Designing an antibody Fv against a bacterial anti-sigma factor antagonist

Target, the anti-sigma factor antagonist: MEIISSQFKHCDVVKVVGRLDSSTAPALIDQLNKITDENRYKIVMDFSELTFISSAGLRVLISTLKNCKRYNRGELVLASLAPNILSVFDLAGFTVIFKIYPDVLTAVGAF

Starting Fv, with heavy chain (HC) and light chain (LC) each numbered sequentially: VH: EVQLVESGGGLVQPGGSLRLSCAASGFTISEYIMHWVRQAPGKGLEWVGWIFPEADLTDYADSVKGRFTISADTSKNTAYLQMNSLRAEDTAVYYCARAKGGFDYWGQGTLVTVSS VL: DIQMTQSPSSLSASVGDRVTITCRASQDIPDVLAWYQQKPGKAPKLLIYSAGKLQSGVPSRFSGSGSGTDFTLTISSLQPEDFATYYCQQNHSAHLTFGQGTKVEIK

Computed backbone of the complex, before any changes:
């Protein structure tokens, strides 16, 4: 798994390449915490090269979303989900709690 | 074995309040997004709102926002719909449903009638 | 909010007929669409989720297709027990919406 983080004027974009599972989730938690520990709470997850997500990965996203939404200070949004990744969120019923955009540019523009 | 049972419906005057319950068995509601859906007599289905108890998140349809509140008591495995400032157009059968790839389980519904 | 428009609003068909119901979303919802059957006096029943995945226990004569904005529910050979109202539903956005329903009457 590779994580590529970019800071933009109004948000951070975090790209995840490969698999997000129980063995790789801690690295993502660390990266997301670095952003939120600097009081930045507007995050776009770029999933254009995400190939797999497990329940451990979903929990990282839910925990970070909750942190970002506290006190109305931000949000974690998702972008560029492949059909197999979107189906994981759909099966879990989580498409309603995450804003999902077709691409990163659209997601960044919504902040 | 999954079962949802709504209760608390009845006749209420406009401006009144009513609290509905959705008792769940066969699964732990804190792990799922739970939805309320209503259906006016002879009409279609209308989504009311949802709660995800694990993350303390809710959302509501614009038609009920500010008047209705969804909550959960995870120790009782029960979701609630508090309805305030009721109007005639709120008259409907109210269902609760579990989200898993769609709404895979629904309760039987409870009727709320708002009339003078 | 995303509007869901079903067609037709009602239809009459004979046992054995192939029935097609369409649902159109006002904006792109990839394949995050469900179909429900509701009989009078009963709660809705999930038939199809993710546009084309058959829910457990649902007869194979039901099928769904489509992505983006245009979706179809097909009953390949209508049975007497299929007399019901059918609803599509998007759950891609936080404010979920249903189509207005399609009533199927056995002629």
């Amino acid at each position: 798994m590779e994580i590529i983080s970019s800071q933009f004027k109004h948000c951070d974009v975090v790209k995840v390449v490969g698999r997000l599972d129980s063995s790789t989730a801690p690295a993502l938690i660390d990266q997301l915490n670095k952003i939120t520990d600097e009081n930045r709470y507007k995050i776009v997850m770029d999933f254009s090269e995400l190939t797999f997500i497990s329940s451990a990965g979903l929990r990282v996203l839910i925990s970070t979303l909750k942190n970002c939404k506290r006190y109305n200070r931000g949000e974690l949004v998702l972008a560029s989900l492949a059909p197999n990744i979107l189906s994981v969120f759909d099966l879990a019923g989580f498409t309603v709690i995450f804003k999902i955009y077709p691409d990163v540019l659209t997601a960044v523009g919504a902040f | 074995e999954v079962q949802l049972v709504e209760s608390g419906g009845g006749l209420v005057q406009p401006g009144g309040s009513l609290r509905l319950s959705c008792a769940a068995s066969g699964f732990t509601i804190s792990e799922y997004i739970m939805h309320w859906v209503r259906q006016a007599p002879g009409k279609g289905l209308e989504w009311v709102g949802w709660i995800f108890p694990e993350a303390d998140l809710t959302d509501y349809a614009d038609s009920v926002k500010g008047r209705f509140t969804i909550s959960a008591d995870t120790s009782k495995n029960t979701a609630y719909l508090q309805m305030n400032s009721l109007r005639a157009e709120d008259t409907a059968v109210y269902y609760c449903a579990r989200a898993k790839g769609g709404f895979d389980y629904w309760g039987q519904g409870t009727l709320v009638t708002v009339s003078s | 909010d995303i509007q869901m428009t079903q067609s037709p609003s009602s239809l009459s068909a004979s046992v054995g007929d192939r029935v097609t119901i369409t649902c159109r979303a006002s904006q792109d919802i990839p394949d995050v669409l469900a179909w429900y059957q509701q009989k009078p006096g009963k709660a809705p029943k999930l038939l199809i989720y993710s546009a084309g995945k058959l829910q457990s226990g649902v007869p194979s004569r039901f099928s769904g297709s489509g992505s983006g904005t245009d979706f179809t529910l097909t009953i390949s050979s209508l049975q007497p027990e299929d007399f019901a109202t059918y609803y599509c539903q998007q759950n891609h956005s936080a404010h979920l919406t249903f189509g207005q329903g399609t009533k199927v009457e056995i002629k």

All structures and changes in binding described here are computed predictions, unconfirmed by measurement.

Round 1. HC F52Y/LC N91L lowers predicted binding relative to the starting design, which remains the parent sequence, the best so far. Tyrosine in CDR-H2 meets the same hydrophobic target residues as phenylalanine (I62, F94 and I97), and LC 91 keeps its backbone hydrogen bond to target T95. These unchanged contacts do not explain the loss. A hydroxyl beside a nonpolar patch or the removal of the asparagine amide could each be responsible.

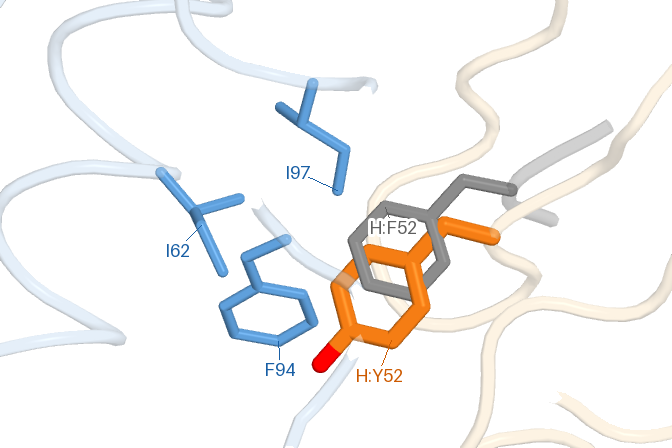
HC F52Y beside target I62, F94 and I97, with the old side chain gray, the new one orange and target residues blue. Here and below, any dashes link polar atoms that lie close in one sampled model; the text counts only contacts that most of the models share.

Round 2. With HC I33L/LC N91L in place, the binder is predicted to underperform the parent sequence by a wide margin. In CDR-H1, isoleucine rests against target F94 and V96, whereas leucine reaches F94 and I97. LC 91 again keeps its backbone bond, but LC V32 moves from target T95 to D90. Leucine's different branching may fit less well, although its effect cannot be separated from that of N91L.

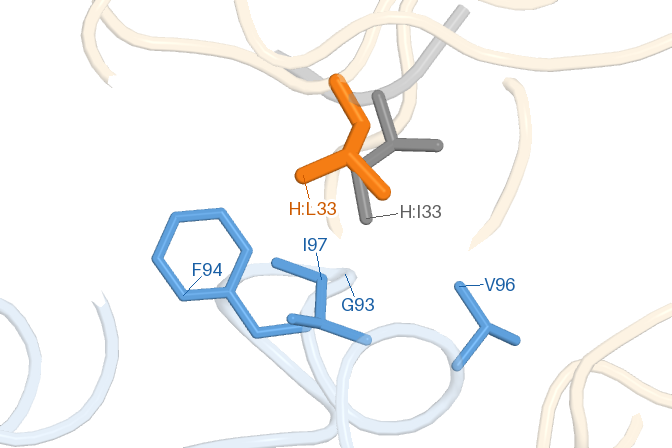
HC I33L with target G93, F94, V96 and I97.

Round 3. As long as HC W50A/F52I is included, the binder is expected to fall far behind the parent sequence. The original CDR-H2 rings together cover target I62, F94, V96 and I97. The variant has no reliably modelled binding position, so its contacts are unknown. Shrinking both side chains probably removes too much hydrophobic surface.

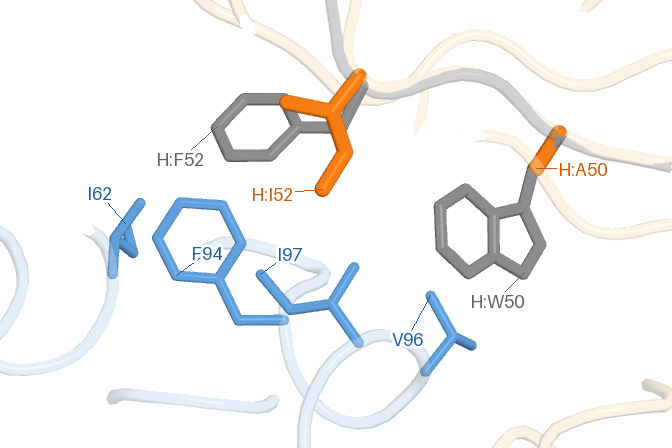
HC W50A/F52I, laid onto the earlier design's pose, with target I62, F94, V96 and I97.

Round 4. HC W50F/LC Y49D sharply reduces predicted binding. Tryptophan spans target V96 and I97, but the smaller phenylalanine reaches only I97. In the LC framework, a tyrosine that grazes target L91 becomes an aspartate near target D90. Lost packing and repulsion between like charges may both contribute.

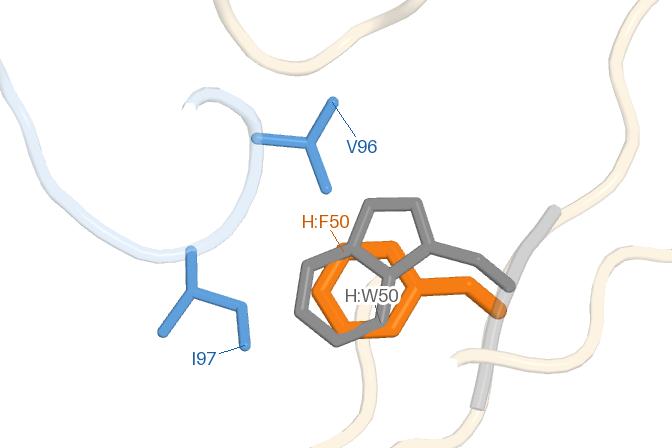
HC W50F with target V96 and I97.

Round 5. With HC G101T/LC L96F, the binder is predicted to do far worse than the parent sequence. HC G101 in CDR-H3 forms backbone-to-backbone hydrogen bonds with target D90 and L91, while LC L96 in CDR-L3 lies against target V96. No dependable complex emerges for the variant. Glycine lets backbones approach closely, so threonine may obstruct them, but the larger phenylalanine could also cause crowding.

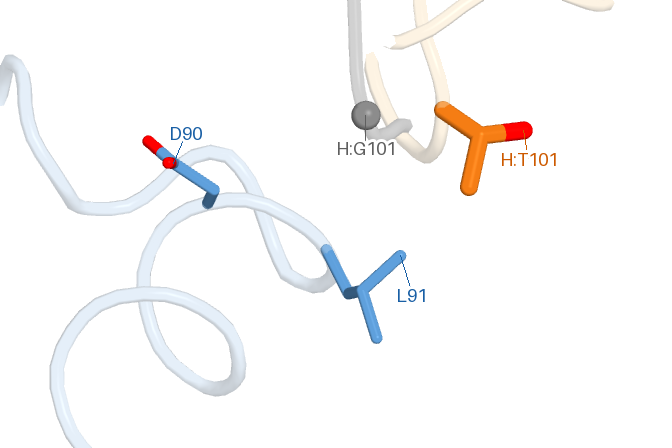
HC G101T with target D90 and L91.

Round 6. Provided it carries LC S93T, the binder is expected to outbind the parent sequence, and this variant takes over that role. Both serine and threonine at this CDR-L3 position only skim target V96, so direct contact does not explain the gain. Elsewhere, LC N91 gains a hydrogen bond to target D90, LC Y49 settles against target L91, and HC L57 meets target K69. The branched threonine may steady the loop and help indirectly.

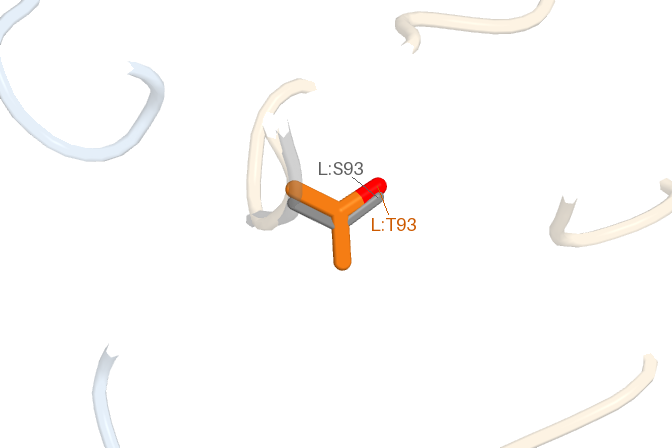
LC S93T, with no target residue close enough to be drawn.

Round 7. LC P30R raises predicted binding and joins S93T in the parent sequence. Proline in CDR-L1 lies against target L86. Arginine keeps that contact and adds a hydrogen bond to the backbone of L81, in a target loop. It seems to suit the site because its long aliphatic stem can cover the leucine while its polar tip reaches the backbone.

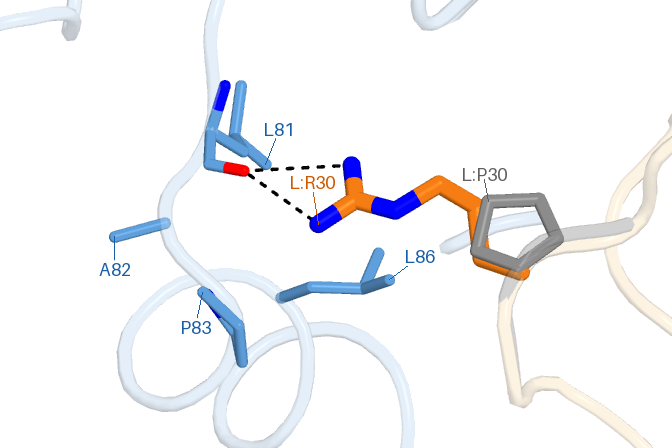
LC P30R with target L81, A82, P83 and L86.

Round 8. With HC K100F in place, the binder is predicted to underperform the parent sequence. The CDR-H3 lysine hardly reaches target L91, whereas phenylalanine presses against it. However, LC R30 trades its bond to target L81 for a salt bridge with D90, HC I33 leaves target V96, and LC V32 leaves target L86. These losses appear to outweigh the gains, which include a backbone bond between LC H92 and target T95.

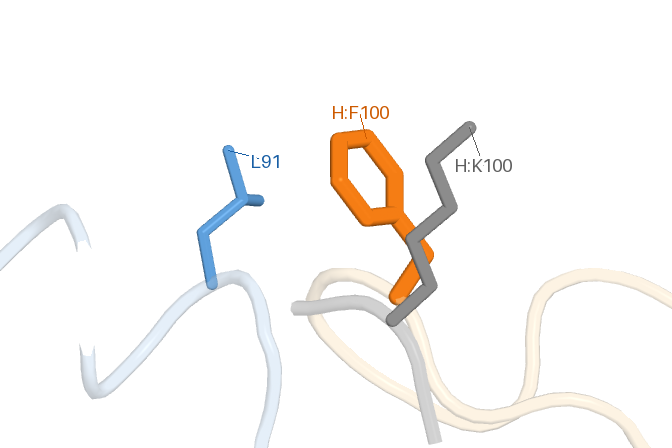
HC K100F with target L91.

Round 9. As long as LC A94S/L96D is present, the binder is expected to trail the parent sequence badly. Serine sits closer to target V96 than alanine does, but aspartate gives up most of leucine's contact with that residue. The rearrangement of round 8 also recurs. A charge beside a hydrophobic side chain is a plausible cause, though this round does not separate the two mutations.

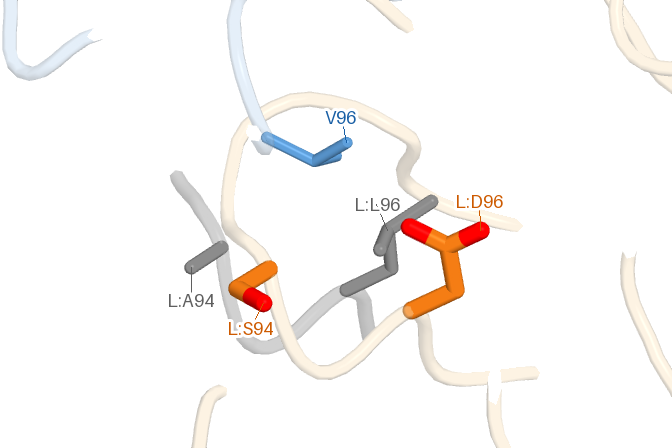
LC A94S/L96D with target V96.

Round 10. LC R30L lowers predicted binding. Leucine preserves the contact with target L86, but its side chain cannot hydrogen-bond to the backbone of target L81. Together with round 7, this suggests that arginine's advantage over both proline and leucine comes from its polar tip.

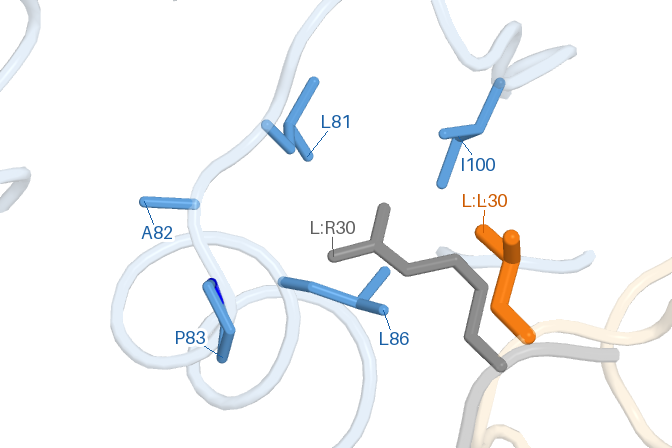
LC R30L with target L81, A82, P83, L86 and I100.

Round 11. With LC Y49P, the binder is predicted to fall well below the parent sequence. The tyrosine ring lies against target L91, whereas proline merely brushes target D90. LC V32 also loses target T95, and LC N91 loses its bond to D90. Proline probably costs both the ring's packing and the local framework shape that supports the binding loops.

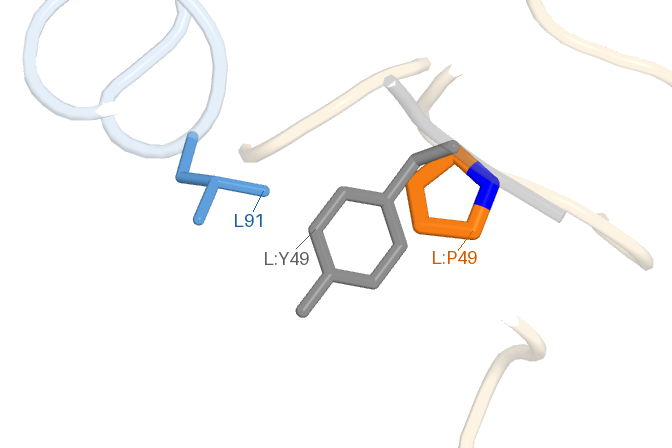
LC Y49P with target L91.

Round 12. While it carries LC R30G/T93I, the binder is expected to be much weaker than the parent sequence. Glycine abandons target L81 and L86, and isoleucine loses threonine's faint contact with target V96. The bond from LC N91 to target D90 disappears too, although LC H92 now meets target I100. Both mutations replace residues adopted in earlier rounds, and either may contribute.

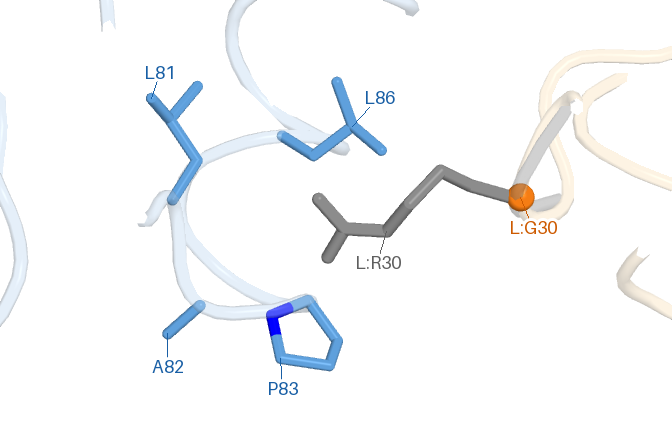
LC R30G with target L81, A82, P83 and L86.

Round 13. LC R30T/T93G brings a steep drop in predicted binding. Threonine at LC 30 retains target L86 but not the bond to L81, while glycine at LC 93 stays marginally in touch with target V96. LC N91 again loses target D90. This fits the idea that LC T93 helps position its loop, although the accompanying loss of arginine prevents a firm assignment.

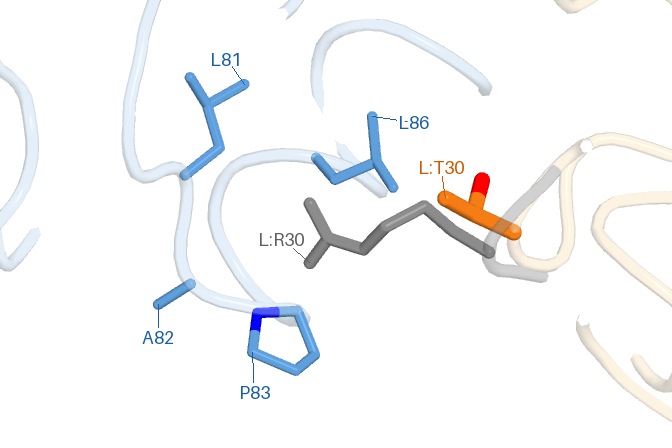
LC R30T with target L81, A82, P83 and L86.

Round 14. With HC E54K in place, the binder is predicted to underperform the parent sequence severely. The CDR-H2 glutamate only grazes target K66, whereas lysine lies against target R59, bringing positive charges together. The rearrangement of round 8 appears again. Repulsion is the likely penalty, since an acidic residue better complements this basic part of the target.

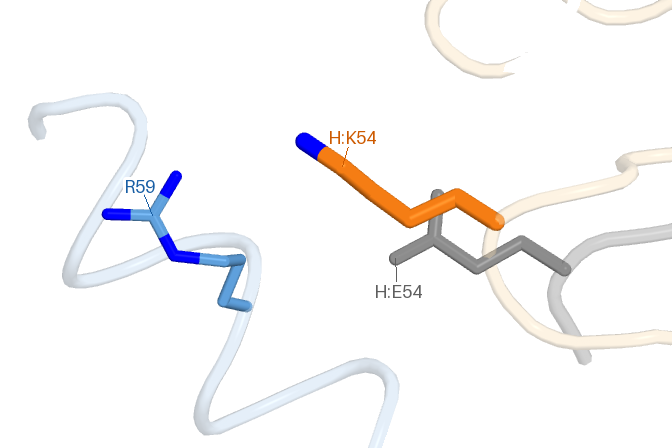
HC E54K with target R59.

Round 15. As long as LC A94F is included, the binder is expected to lag far behind the parent sequence. Alanine just brushes target V96, and the much larger phenylalanine manages only glancing contact with target T95 and V96. The contacts lost in round 8 are lost here too. The ring may displace the binder without finding a surface to cover.

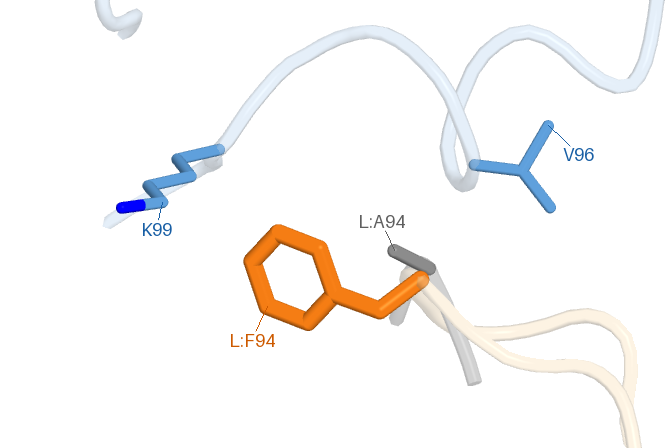
LC A94F with target V96 and K99.

Round 16. LC H92F/A94S raises predicted binding, and both mutations enter the parent sequence. Histidine in CDR-L3 only skims target T95 and I100, whereas phenylalanine sits firmly against I100. Serine, like alanine, stays at the margin of target V96. HC L57 gains target L65, while LC L96 loses V96. A nonpolar ring against isoleucine is an attractive explanation, but neither mutation is tested alone.

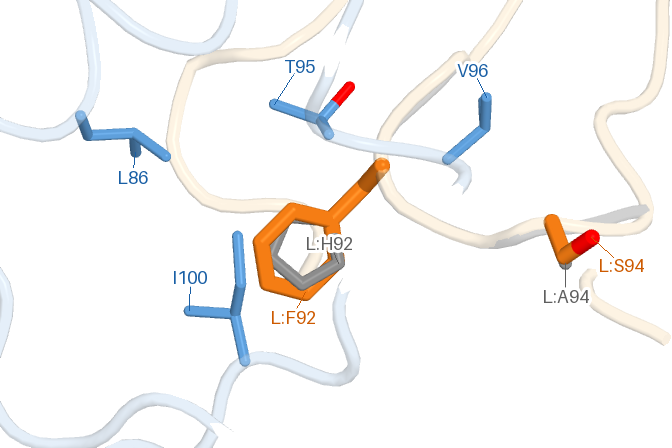
LC H92F/A94S with target L86, T95, V96 and I100.

The best design overall carries LC P30R/H92F/S93T/A94S with an unchanged HC. It is predicted to bind far better than the starting design, and its interface is modelled with confidence.

Final sequence: VH: EVQLVESGGGLVQPGGSLRLSCAASGFTISEYIMHWVRQAPGKGLEWVGWIFPEADLTDYADSVKGRFTISADTSKNTAYLQMNSLRAEDTAVYYCARAKGGFDYWGQGTLVTVSS VL: DIQMTQSPSSLSASVGDRVTITCRASQDIRDVLAWYQQKPGKAPKLLIYSAGKLQSGVPSRFSGSGSGTDFTLTISSLQPEDFATYYCQQNFTSHLTFGQGTKVEIK

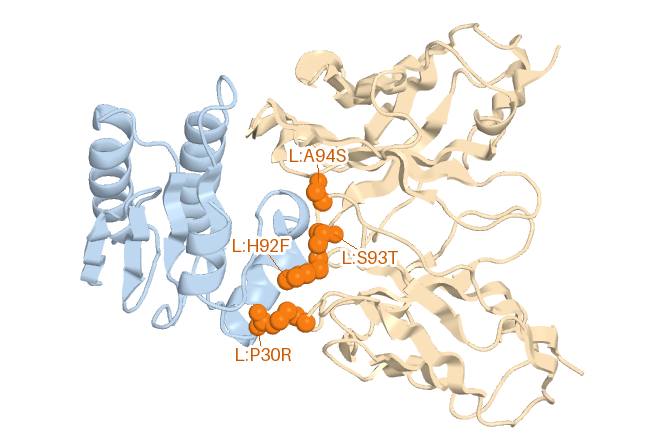
The final complex, with the target pale blue, the binder pale orange and side chains that differ from the start as orange spheres.

The predictions favor a binder that covers the target's hydrophobic I62, F94, V96 and I97 with large aromatics at HC 50 and 52 and isoleucine at HC 33, though these positions are tested only in paired mutations. Further nonpolar contacts come from HC L57 on target L65, LC V32 on target L86 and T95, LC Y49 on target L91, and LC F92 on target I100.

The favored polar contacts involve HC G101, whose backbone pairs with target D90 and L91, and LC S50 and N91, which hydrogen-bond to D90. Arginine at LC 30 reaches the target's L81 backbone while covering L86, and glutamate at HC 54 forms a salt bridge with target R59 in the final model. Threonine is preferred at LC 93, probably for loop shape, and a small residue at LC 94.

The predictions disfavor positive charge facing target R59, proline at LC 49, and added rings at HC 100 or LC 94. On the weaker evidence of paired mutations, they also argue against smaller side chains at HC 50 and 52, a side chain at HC 101, leucine at LC 91, and new acidic residues beside target D90 or V96.